Side-chain swaps in an antibody against a DUF3846 protein

The target is a DUF3846 domain-containing protein from Bacillota: MGKIKVVIKKIGRNPIVTIIEDDLKTAQRIVKGRIEIVSVANGIDMIVNEEGKLNGSEPNFYIAQNGYTDLIFGDVLFTGVDYEEGTQISLTDGQIQYVLDWLNNCRKPKGDEQGEEFIRYYIDI

The starting antibody Fv, numbered sequentially along each chain (H: heavy, L: light, target residues unprefixed): VH: QVQLQESGAGLVKPSETLSLTCGVAGGLGGFRYASWIRQPPGKGLEWIGEIDQFGYAFYNPSLKSRVTISVDTSKSQFSLKLSSVTAADTAVYYCARRDIIESTGKRKIYWGQGTLVTVSS VL: DIQMTQSPSILSASVGDRVTITCRASQSKWIIIAWYQQKPGKAPTLVIYDAKYLASGVPSRFSGTESGTEFTLTISSLQPDDFATYYCQQKLGHYLTFGQGTKLEIK

The two are predicted to dock like this:
């Protein structure tokens, strides 16, 4: 049973670097539901709750990438990506620093956001 | 409602590049992934690759060296290019799209009707 | 290497029968399974996602299960509309693989 080094960002908390079991159930427990994988940088994935915008989860932070803006709901998990195998792997130390810096620069929600912002994001593509 | 339509040349010569577009009626809003899948006549489905809403593409390792998938937001189109084709690349080619789940909580996936591309001299 | 074995390749059954189709994945890491139905000359349609959840509009006679690396699609009482080819699809990270298919035929 393998383990991977990751970053976890919980709502309203500073991100943490930790080691987790390398399996789907552990990822689902961290994001509290079914997962969606979102590429955020070369070799780095963000794992989110696929229903976070629909099921009343609290907003965590905004992302903006490649001309798109999205509001991320719920706790999230960052992993490395093995592009040859297409699987989740440990973040390297450099990737961890990139994720921590990236999160530090993300815009924070005001606390009054609704699911309607999710819809506007997809309409603007 | 989202509707997908594949278009492109139905006949491609060996060693040339197969090029298809997937037009998206209803626009690109709401898509999470767009995929290309093919099915040789009488055979099973083979995933070619996908591109996500941020422009990152991922490819079947067996095709990776020959495949490019892209999105053109101004034309509401997804594209597939497969270089150096042979008769083995003759297949029905489908585009497919997975959207963000609507208020019902059910997943939505949309498929095009498929287009046959024949690789022949 | 991601590998998937789908069985049986052909399944003959009668209306009203209970049928089960099986997929086995080679690894148990971050595997997400879907099941698709395809009728001749038509695009595939999603039946089950995440191993056990019904896609929109799919009748409740369809169900999915998982146990370790083994995944099943079950039709509890086969209807005429259910005769088709079924594919499991494994997603591991960003990569997808289809099983070879099961043709469900009228007996």
């Amino acid at each position: 049973m393998g383990k991977i080094k990751v970053v976890i960002k919980k709502i309203g908390r500073n991100p943490i670097v930790t080691i987790i079991e390398d399996d789907l159930k552990t990822a689902q427990r961290i994001v509290k539901g079914r997962i969606e994988i979102v590429s955020v940088a070369n070799g780095i994935d963000m794992i989110v709750n696929e229903e976070g915008k629909l099921n009343g989860s609290e907003p965590n932070f905004y992302i903006a990438q490649n001309g798109y803006t999205d509001l991320i709901f719920g706790d999230v998990l960052f992993t490395g990506v093995d592009y040859e195998e297409g699987t989740q792997i440990s973040l390297t130390d450099g990737q961890i620093q990139y994720v921590l810096d990236w999160l530090n620069n993300c815009r924070k929600p005001k606390g009054d956001e609704q699911g309607e912002e999710f819809i506007r994001y997809y309409i603007d593509i | 409602q989202v509707q997908l339509q594949e278009s492109g040349a139905g006949l491609v010569k060996p060693s040339e590049t197969l090029s298809l577009t997937c037009g998206v009626a209803g626009g690109l809003g709401g898509f999470r992934y767009a995929s290309w899948i093919r099915q040789p006549p009488g055979k099973g489905l083979e995933w070619i690759g996908e591109i996500d809403q941020f422009g990152y593409a991922f490819y079947n390792p067996s095709l990776k060296s020959r495949v490019t998938i892209s999105v053109d937001t101004s034309k509401s189109q997804f594209s597939l290019k497969l270089s150096s084709v042979t008769a083995a690349d003759t297949a029905v080619y489908y585009c497919a799209r997975r959207d963000i789940i609507e208020s019902t909580g059910k997943r939505k996936i949309y498929w095009g009707q498929g287009t046959l591309v024949t690789v022949s001299s | 290497d991601i590998q998937m074995t789908q069985s049986p390749s052909i399944l003959s059954a009668s209306v009203g029968d209970r049928v089960t189709i099986t997929c086995r994945a080679s690894q148990s890491k971050w595997i997400i399974i879907a099941w698709y139905q395809q009728k001749p000359g038509k695009a595939p349609t999603l039946v089950i996602y995440d191993a056990k959840y019904l896609a929109s509009g799919v009748p409740s006679r369809f169900s999915g299960t998982e146990s370790g690396t083994e995944f099943t699609l079950t039709i509890s009482s086969l209807q005429p509309d259910d005769f088709a080819t079924y594919y499991c699809q494994q997603k591991l990270g960003h990569y997808l693989t289809f099983g070879q298919g099961t043709k469900l035929e009228i007996k």

All structures and outcomes here are computed predictions, untested by experiment.

1. L:Leu92 rests against Thr87. Will L:p.Leu92Thr let the binder engage the target more strongly? Yes, predicted binding strengthens, and this mutant becomes the incumbent, the design that subsequent swaps build on. Threonine only grazes Gly86 and Thr87, while contacts appear elsewhere, including H:Arg32 against Val38. A shorter side chain may let the antibody settle better.

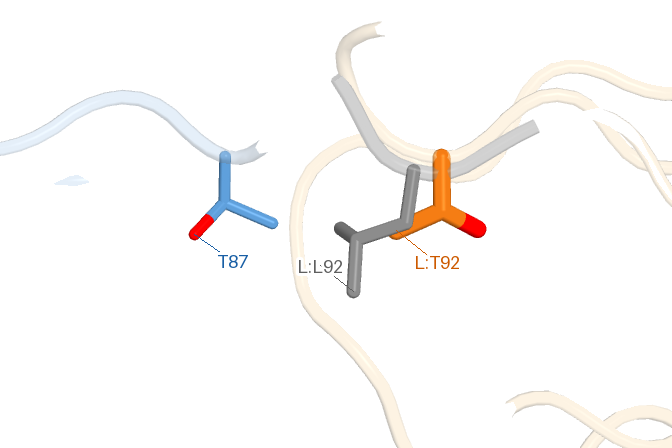
L:p.Leu92Thr beside Thr87, with the old side chain gray, the new one orange and target residues blue. Throughout, dashed lines are the polar contacts of just the one model drawn; the text counts only contacts that most of the models share.

2. L:Tyr95 hydrogen-bonds to the Tyr83 backbone and lies against Glu85 and Gly86. Would L:p.Tyr95Phe help or hurt the interaction? It is predicted to help, and is carried forward. Phenylalanine gives up the bond but covers Glu84, Glu85 and Gly86, suggesting that the ring matters more than its hydroxyl.

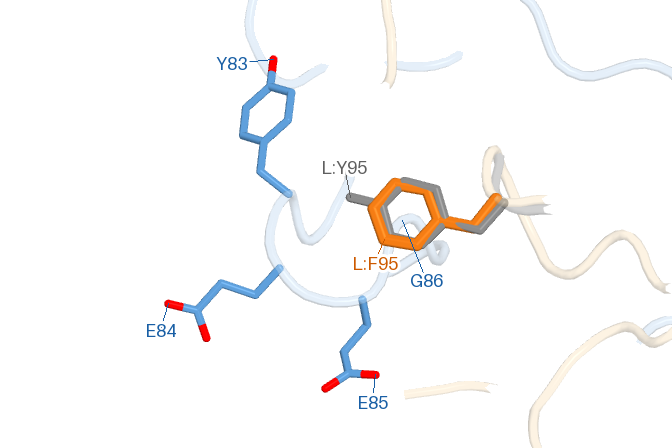
L:p.Tyr95Phe with Tyr83, Glu84, Glu85 and Gly86.

3. H:Asp52 hydrogen-bonds to the Ser39 backbone, H:Gly55 has no stable contact, and L:Ile31 grazes Leu24. Would you keep or drop a mutant with H:p.Asp52Asn, H:p.Gly55Arg and L:p.Ile31Leu? Keep it as the new incumbent; modelled binding improves. Asparagine and leucine preserve the old contacts, while arginine lies against Tyr68 and hydrogen-bonds to it. Added positive charge may also suit this acidic target, but no single swap can be credited.

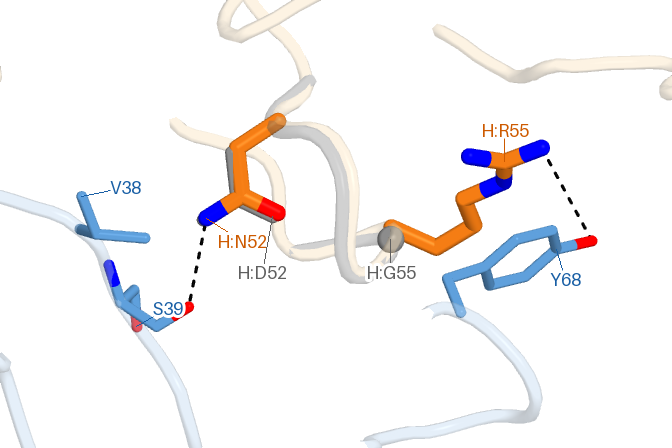
H:p.Asp52Asn and H:p.Gly55Arg with Val38, Ser39 and Tyr68.

4. H:Ile101 contacts Glu50 and Leu54, H:Arg107 forms a salt bridge with Glu50, and L:Thr92 skims Glu85 through Thr87. Is binding impaired by H:p.Ile101Asp, H:p.Arg107Pro and L:p.Thr92Asp? Yes, the prediction is worse. All three new residues make only glancing contact. Losing the bridge while placing a carboxylate near Glu50 plausibly contributes.

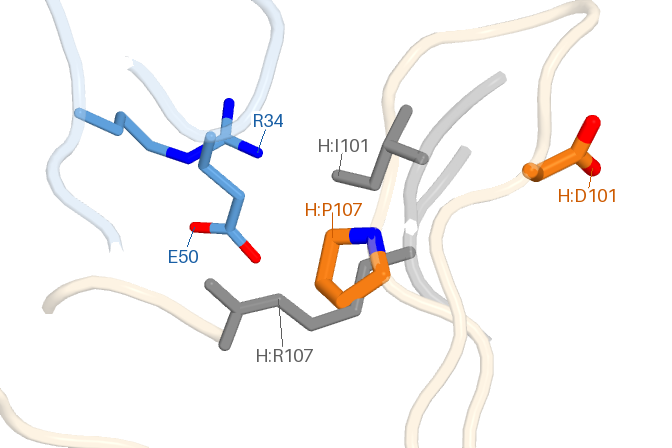
H:p.Ile101Asp and H:p.Arg107Pro near Arg34 and Glu50, with the old binder overlaid on the new pose.

5. H:Tyr33 hydrogen-bonds to the Ile37 backbone, H:Phe54 nestles among Val38, Val40, Ile63, Gln65 and Tyr68, and H:Arg55 holds Tyr68. Does binding survive H:p.Tyr33Phe, H:p.Phe54Val and H:p.Arg55Val intact? No, it is predicted to weaken greatly. H:Phe33 and H:Val55 find no lasting partner, and H:Val54 meets Ser39 and Ile125 instead. The combined loss of hydrogen bonds and packing may be responsible.

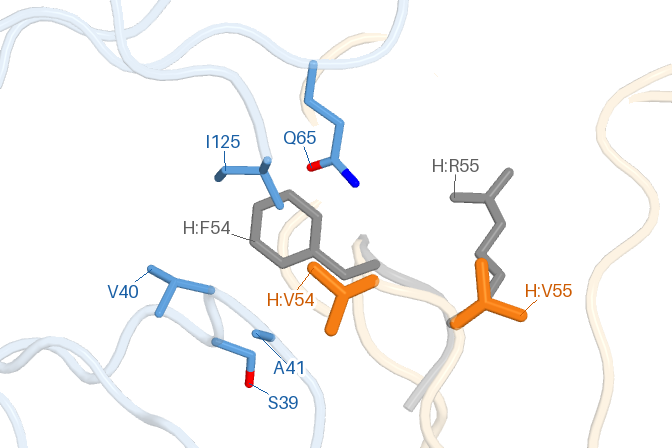
H:p.Phe54Val and H:p.Arg55Val near Ser39, Gln65 and Ile125, with the old binder overlaid on the new pose.

6. H:Gln53 hydrogen-bonds to Asp70. Will H:p.Gln53Lys make the binder engage more strongly? No, less strongly, by prediction. Lysine gains a salt bridge to Asp70, but H:Arg32 leaves Val38 and H:Ile100 leaves Lys53. Since H:Arg32 already pairs with Asp70, a second cation may compete with it.

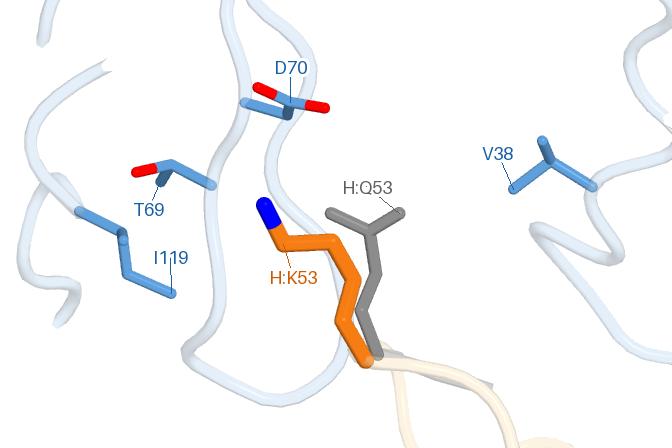
H:p.Gln53Lys with Val38, Thr69 and Asp70.

7. L:Tyr53 leans on Arg34. Would L:p.Tyr53Trp help or hurt? Neither, really; computed binding is similar, and the incumbent stays. Tryptophan only brushes Arg34, so close packing here seems to contribute little.

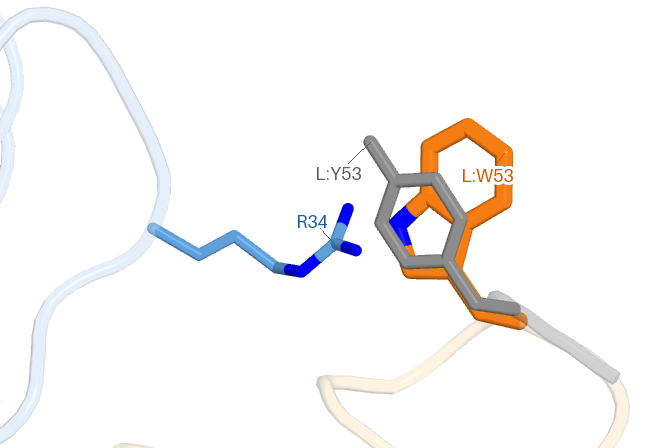
L:p.Tyr53Trp beside Arg34.

8. H:Phe54 occupies the patch around Val38 and Ile63, L:Ser28 has no regular partner, and L:Gly93 skims Ile37 and Gly86 through Gln88. Would you keep or drop H:p.Phe54Met with L:p.Ser28Gly and L:p.Gly93Tyr? Drop it; predicted binding suffers badly. Methionine gains Ser39 but loses Val40, Ile63 and Tyr68, L:Gly28 remains unengaged, and L:Tyr93 presses on the residues glycine skimmed. Crowding there is one possible cause, though the swaps cannot be separated.

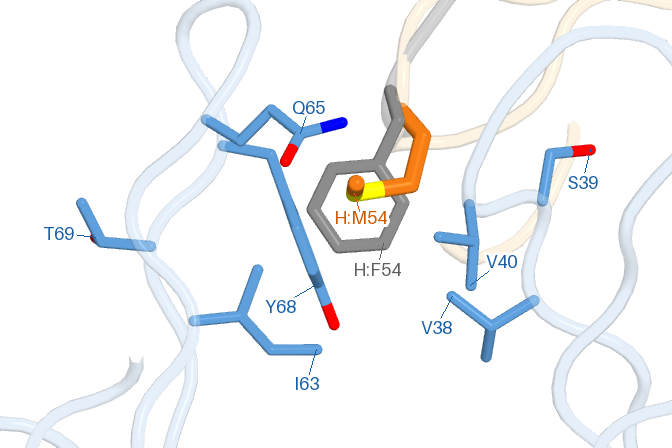
H:p.Phe54Met with Val38, Ser39, Ile63 and Gln65.

9. H:Gln53 bonds to Asp70, H:Arg55 to Tyr68, and H:Arg107 to Glu50. Is binding impaired by H:p.Gln53Arg, H:p.Arg55Gly and H:p.Arg107Glu? Yes, in the model it is. H:Arg53 bridges Glu36 and Asp70, but glycine surrenders Tyr68 and H:Glu107 faces the like-charged Glu50. Repulsion and lost contacts probably outweigh the new bridges.

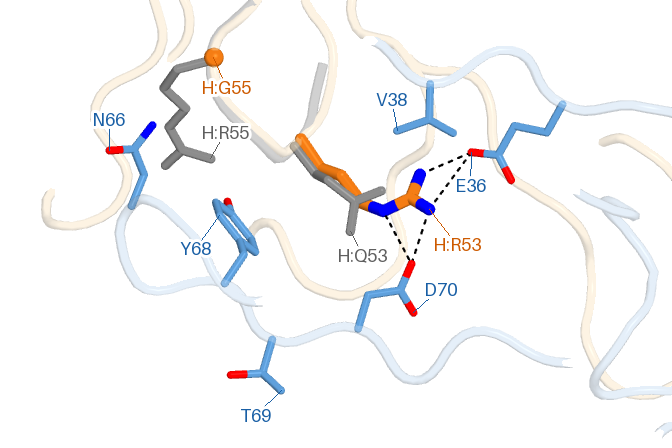
H:p.Gln53Arg and H:p.Arg55Gly with Glu36, Asn66, Tyr68 and Asp70.

10. H:Glu102 grazes Lys53 and Leu54, H:Arg107 pairs with Glu50, and L:Gly93 sits lightly by Ile37 and Gly86 through Gln88. Does binding survive H:p.Glu102Arg, H:p.Arg107Tyr and L:p.Gly93Pro intact? No, computed binding falls sharply. H:Arg102 holds nothing, tyrosine contacts Glu50 and hydrogen-bonds to Glu36, and proline presses on Ile37, Thr87 and Gln88. The salt bridges from H:Arg107 to Glu50 and H:Arg98 to Glu36 both vanish, and neutral contacts may be poor compensation.

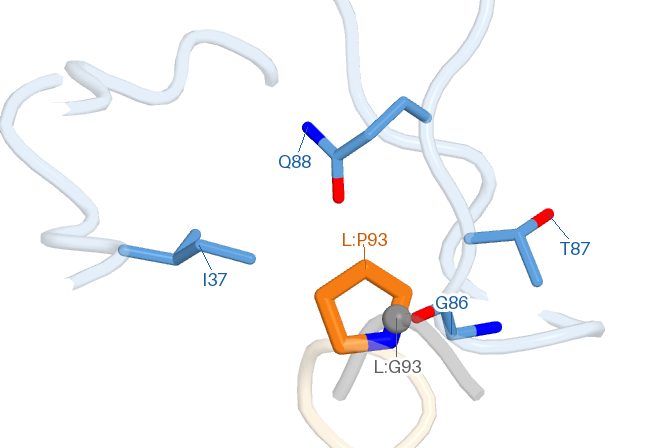
L:p.Gly93Pro with Ile37, Gly86, Thr87 and Gln88.

11. H:Phe54 touches Val38, Val40, Ile63, Gln65 and Tyr68, and its backbone hydrogen-bonds to Asn66. Will H:p.Phe54Gly let the binder engage more strongly? No, about as strongly in the prediction, so the incumbent stands. Glycine keeps only the backbone bond. Its neighbours trade partners, H:Asn52 now bonding to the Ser39 side chain and H:Gln53 to Gln65 and Asn66, which may offset the missing ring.

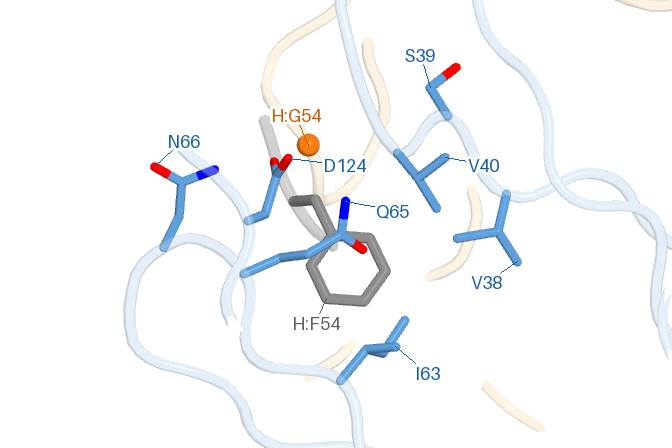
H:p.Phe54Gly with Val38, Ser39, Gln65 and Asn66.

12. H:Tyr56 covers Ser39 through Ala41 and hydrogen-bonds to Gln65; H:Ser103 brushes Lys53 and Leu54, and H:Gly105 brushes Leu54. Would H:p.Tyr56Asn, H:p.Ser103Gly and H:p.Gly105Asn help or hurt? Neither, by prediction, and they are not adopted. H:Asn56 bonds to Gln65 and the Ser39 backbone, perhaps making up for reduced packing. The other two make little or no contact.

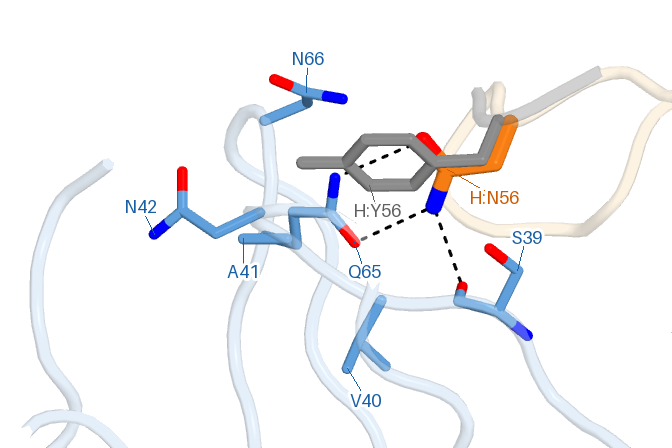
H:p.Tyr56Asn with Ser39, Val40, Ala41 and Gln65.

13. The incumbent still has H:Phe54 on its partly hydrophobic patch around Val38. Would you keep or drop H:p.Phe54Pro? Either way; modelled binding hardly shifts, and phenylalanine stays. Proline touches Ser39 and Gln65 and retains the Asn66 bond. Its neighbours rearrange much as with glycine, suggesting that this loop has a second workable fit.

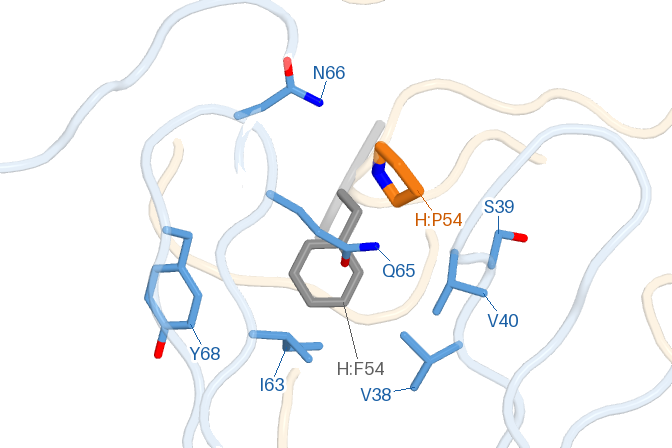
H:p.Phe54Pro with Ser39, Gln65 and Asn66.

14. H:Asn52 bonds to the Ser39 backbone, H:Gln53 bonds to Asp70, and H:Arg98 pairs with Glu36. Is binding impaired by H:p.Asn52Asp, H:p.Gln53Arg and H:p.Arg98Lys? Yes, it is expected to weaken. Aspartate keeps the bond, arginine bridges Glu36 and Asp70, and lysine turns to Glu50. Packing against Val38, Ser39 and Val40 thins, possibly the price of rearranging these charges.

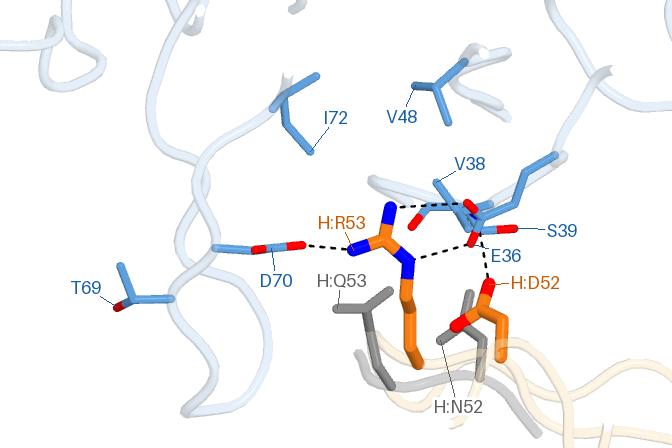
H:p.Gln53Arg and H:p.Asn52Asp with Glu36, Ser39 and Asp70.

15. L:Thr92 lightly touches Glu85, Gly86 and Thr87. Does binding survive L:p.Thr92Val intact? Yes, predicted binding is intact but no better, so threonine remains. The similarly shaped valine makes the same light contacts, implying that threonine's advantage over leucine comes from size or branching rather than its hydroxyl.

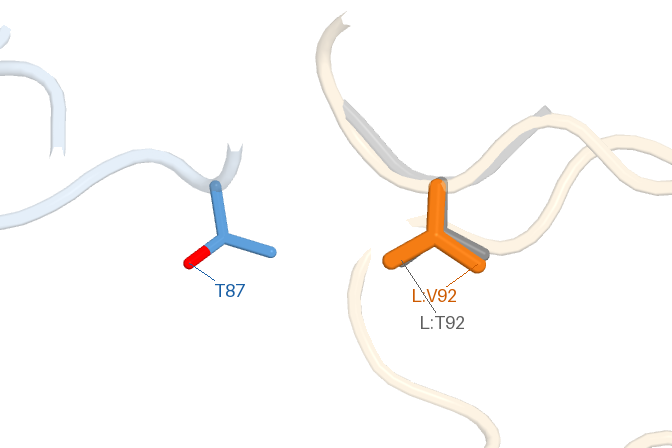
L:p.Thr92Val beside Thr87.

16. H:Gln53 bonds to Asp70, H:Ile101 meets Glu50 and Leu54, and L:Trp30 hydrogen-bonds to Asp22 while lying among Asp23, Ala27, Ile35, Ile47 and Gln88. Will H:p.Gln53Arg, H:p.Ile101Asp and L:p.Trp30Arg strengthen engagement? No, it is computed to be far weaker. H:Arg53 bridges Glu36 and Asp70, and aspartate merely grazes Leu54. L:Arg30 pairs with Asp22 but loses all the tryptophan's packing. That loss probably matters, although both companion swaps also occur in other poorer mutants.

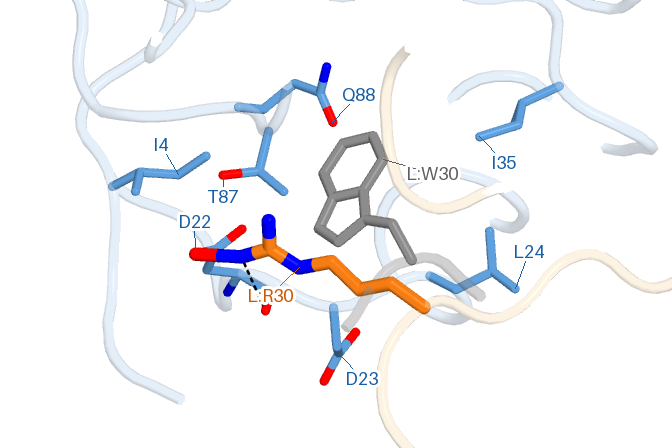
L:p.Trp30Arg with Asp22, Asp23, Ile35 and Gln88.

17. H:Phe54 covers the Val38 patch, H:Glu102 skims Lys53 and Leu54, and H:Arg107 pairs with Glu50. Would H:p.Phe54Tyr, H:p.Glu102Tyr and H:p.Arg107Gln help or hurt? They hurt predicted binding. H:Tyr54 reproduces the old contacts and H:Tyr102 stays peripheral, while glutamine reduces the Glu50 salt bridge to a hydrogen bond. The lost charge pair is a plausible cause, though it is not tested alone.

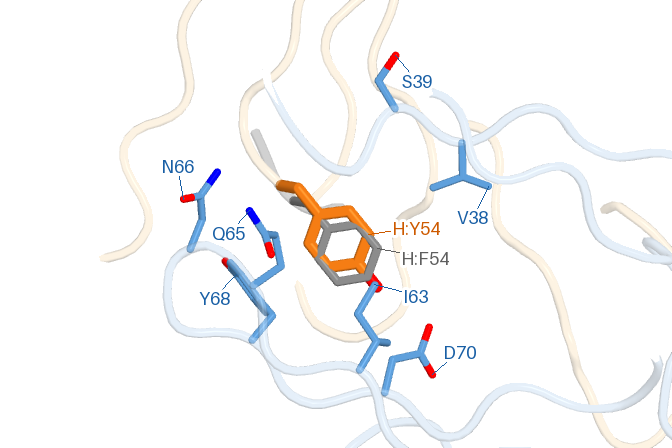
H:p.Phe54Tyr with Val38, Ile63, Gln65 and Tyr68.

The best design is mutant 3, predicted to bind far better than the start. It carries H:p.Asp52Asn, H:p.Gly55Arg, L:p.Ile31Leu, L:p.Leu92Thr and L:p.Tyr95Phe: VH: QVQLQESGAGLVKPSETLSLTCGVAGGLGGFRYASWIRQPPGKGLEWIGEINQFRYAFYNPSLKSRVTISVDTSKSQFSLKLSSVTAADTAVYYCARRDIIESTGKRKIYWGQGTLVTVSS VL: DIQMTQSPSILSASVGDRVTITCRASQSKWLIIAWYQQKPGKAPTLVIYDAKYLASGVPSRFSGTESGTEFTLTISSLQPDDFATYYCQQKTGHFLTFGQGTKLEIK

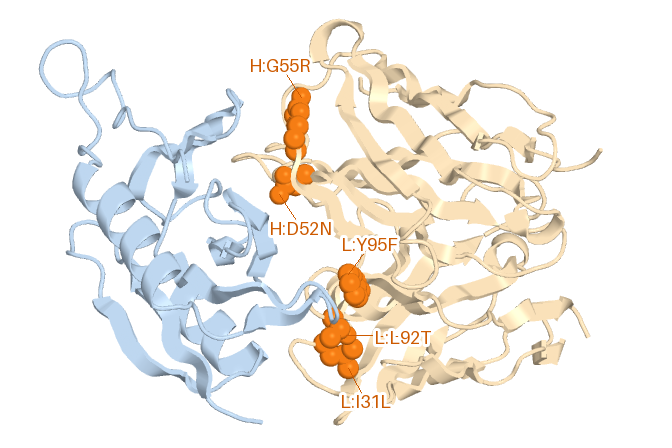
The final complex, with the target pale blue, the binder pale orange and side chains changed from the start as orange spheres.

The predictions favor well-placed arginines facing this target's acids: H:Arg32 at Glu36 and Asp70, H:Arg98 at Glu36, and H:Arg107 at Glu50. They also favor L:Trp30 against Ile35 and Ile47, hydrophobic H:Ile101 at Leu54, neutral H:Asn52 at Ser39, and H:Arg55 at Tyr68. All of these preferences rest on modelled contacts or combined swaps. Single swaps support a small branched residue at L:92, phenylalanine over tyrosine at L:95, and glutamine over lysine at H:53. Despite its broad contacts, H:Phe54 can give way to glycine or proline.

The predictions discourage a cation at H:53 and, less certainly, aspartate at H:101, replacing H:Arg107 or enlarging L:Gly93. A new salt bridge is no guarantee of improvement when it disturbs existing packing: every mutant that pulls H:Arg32 off Val38 is predicted to bind worse.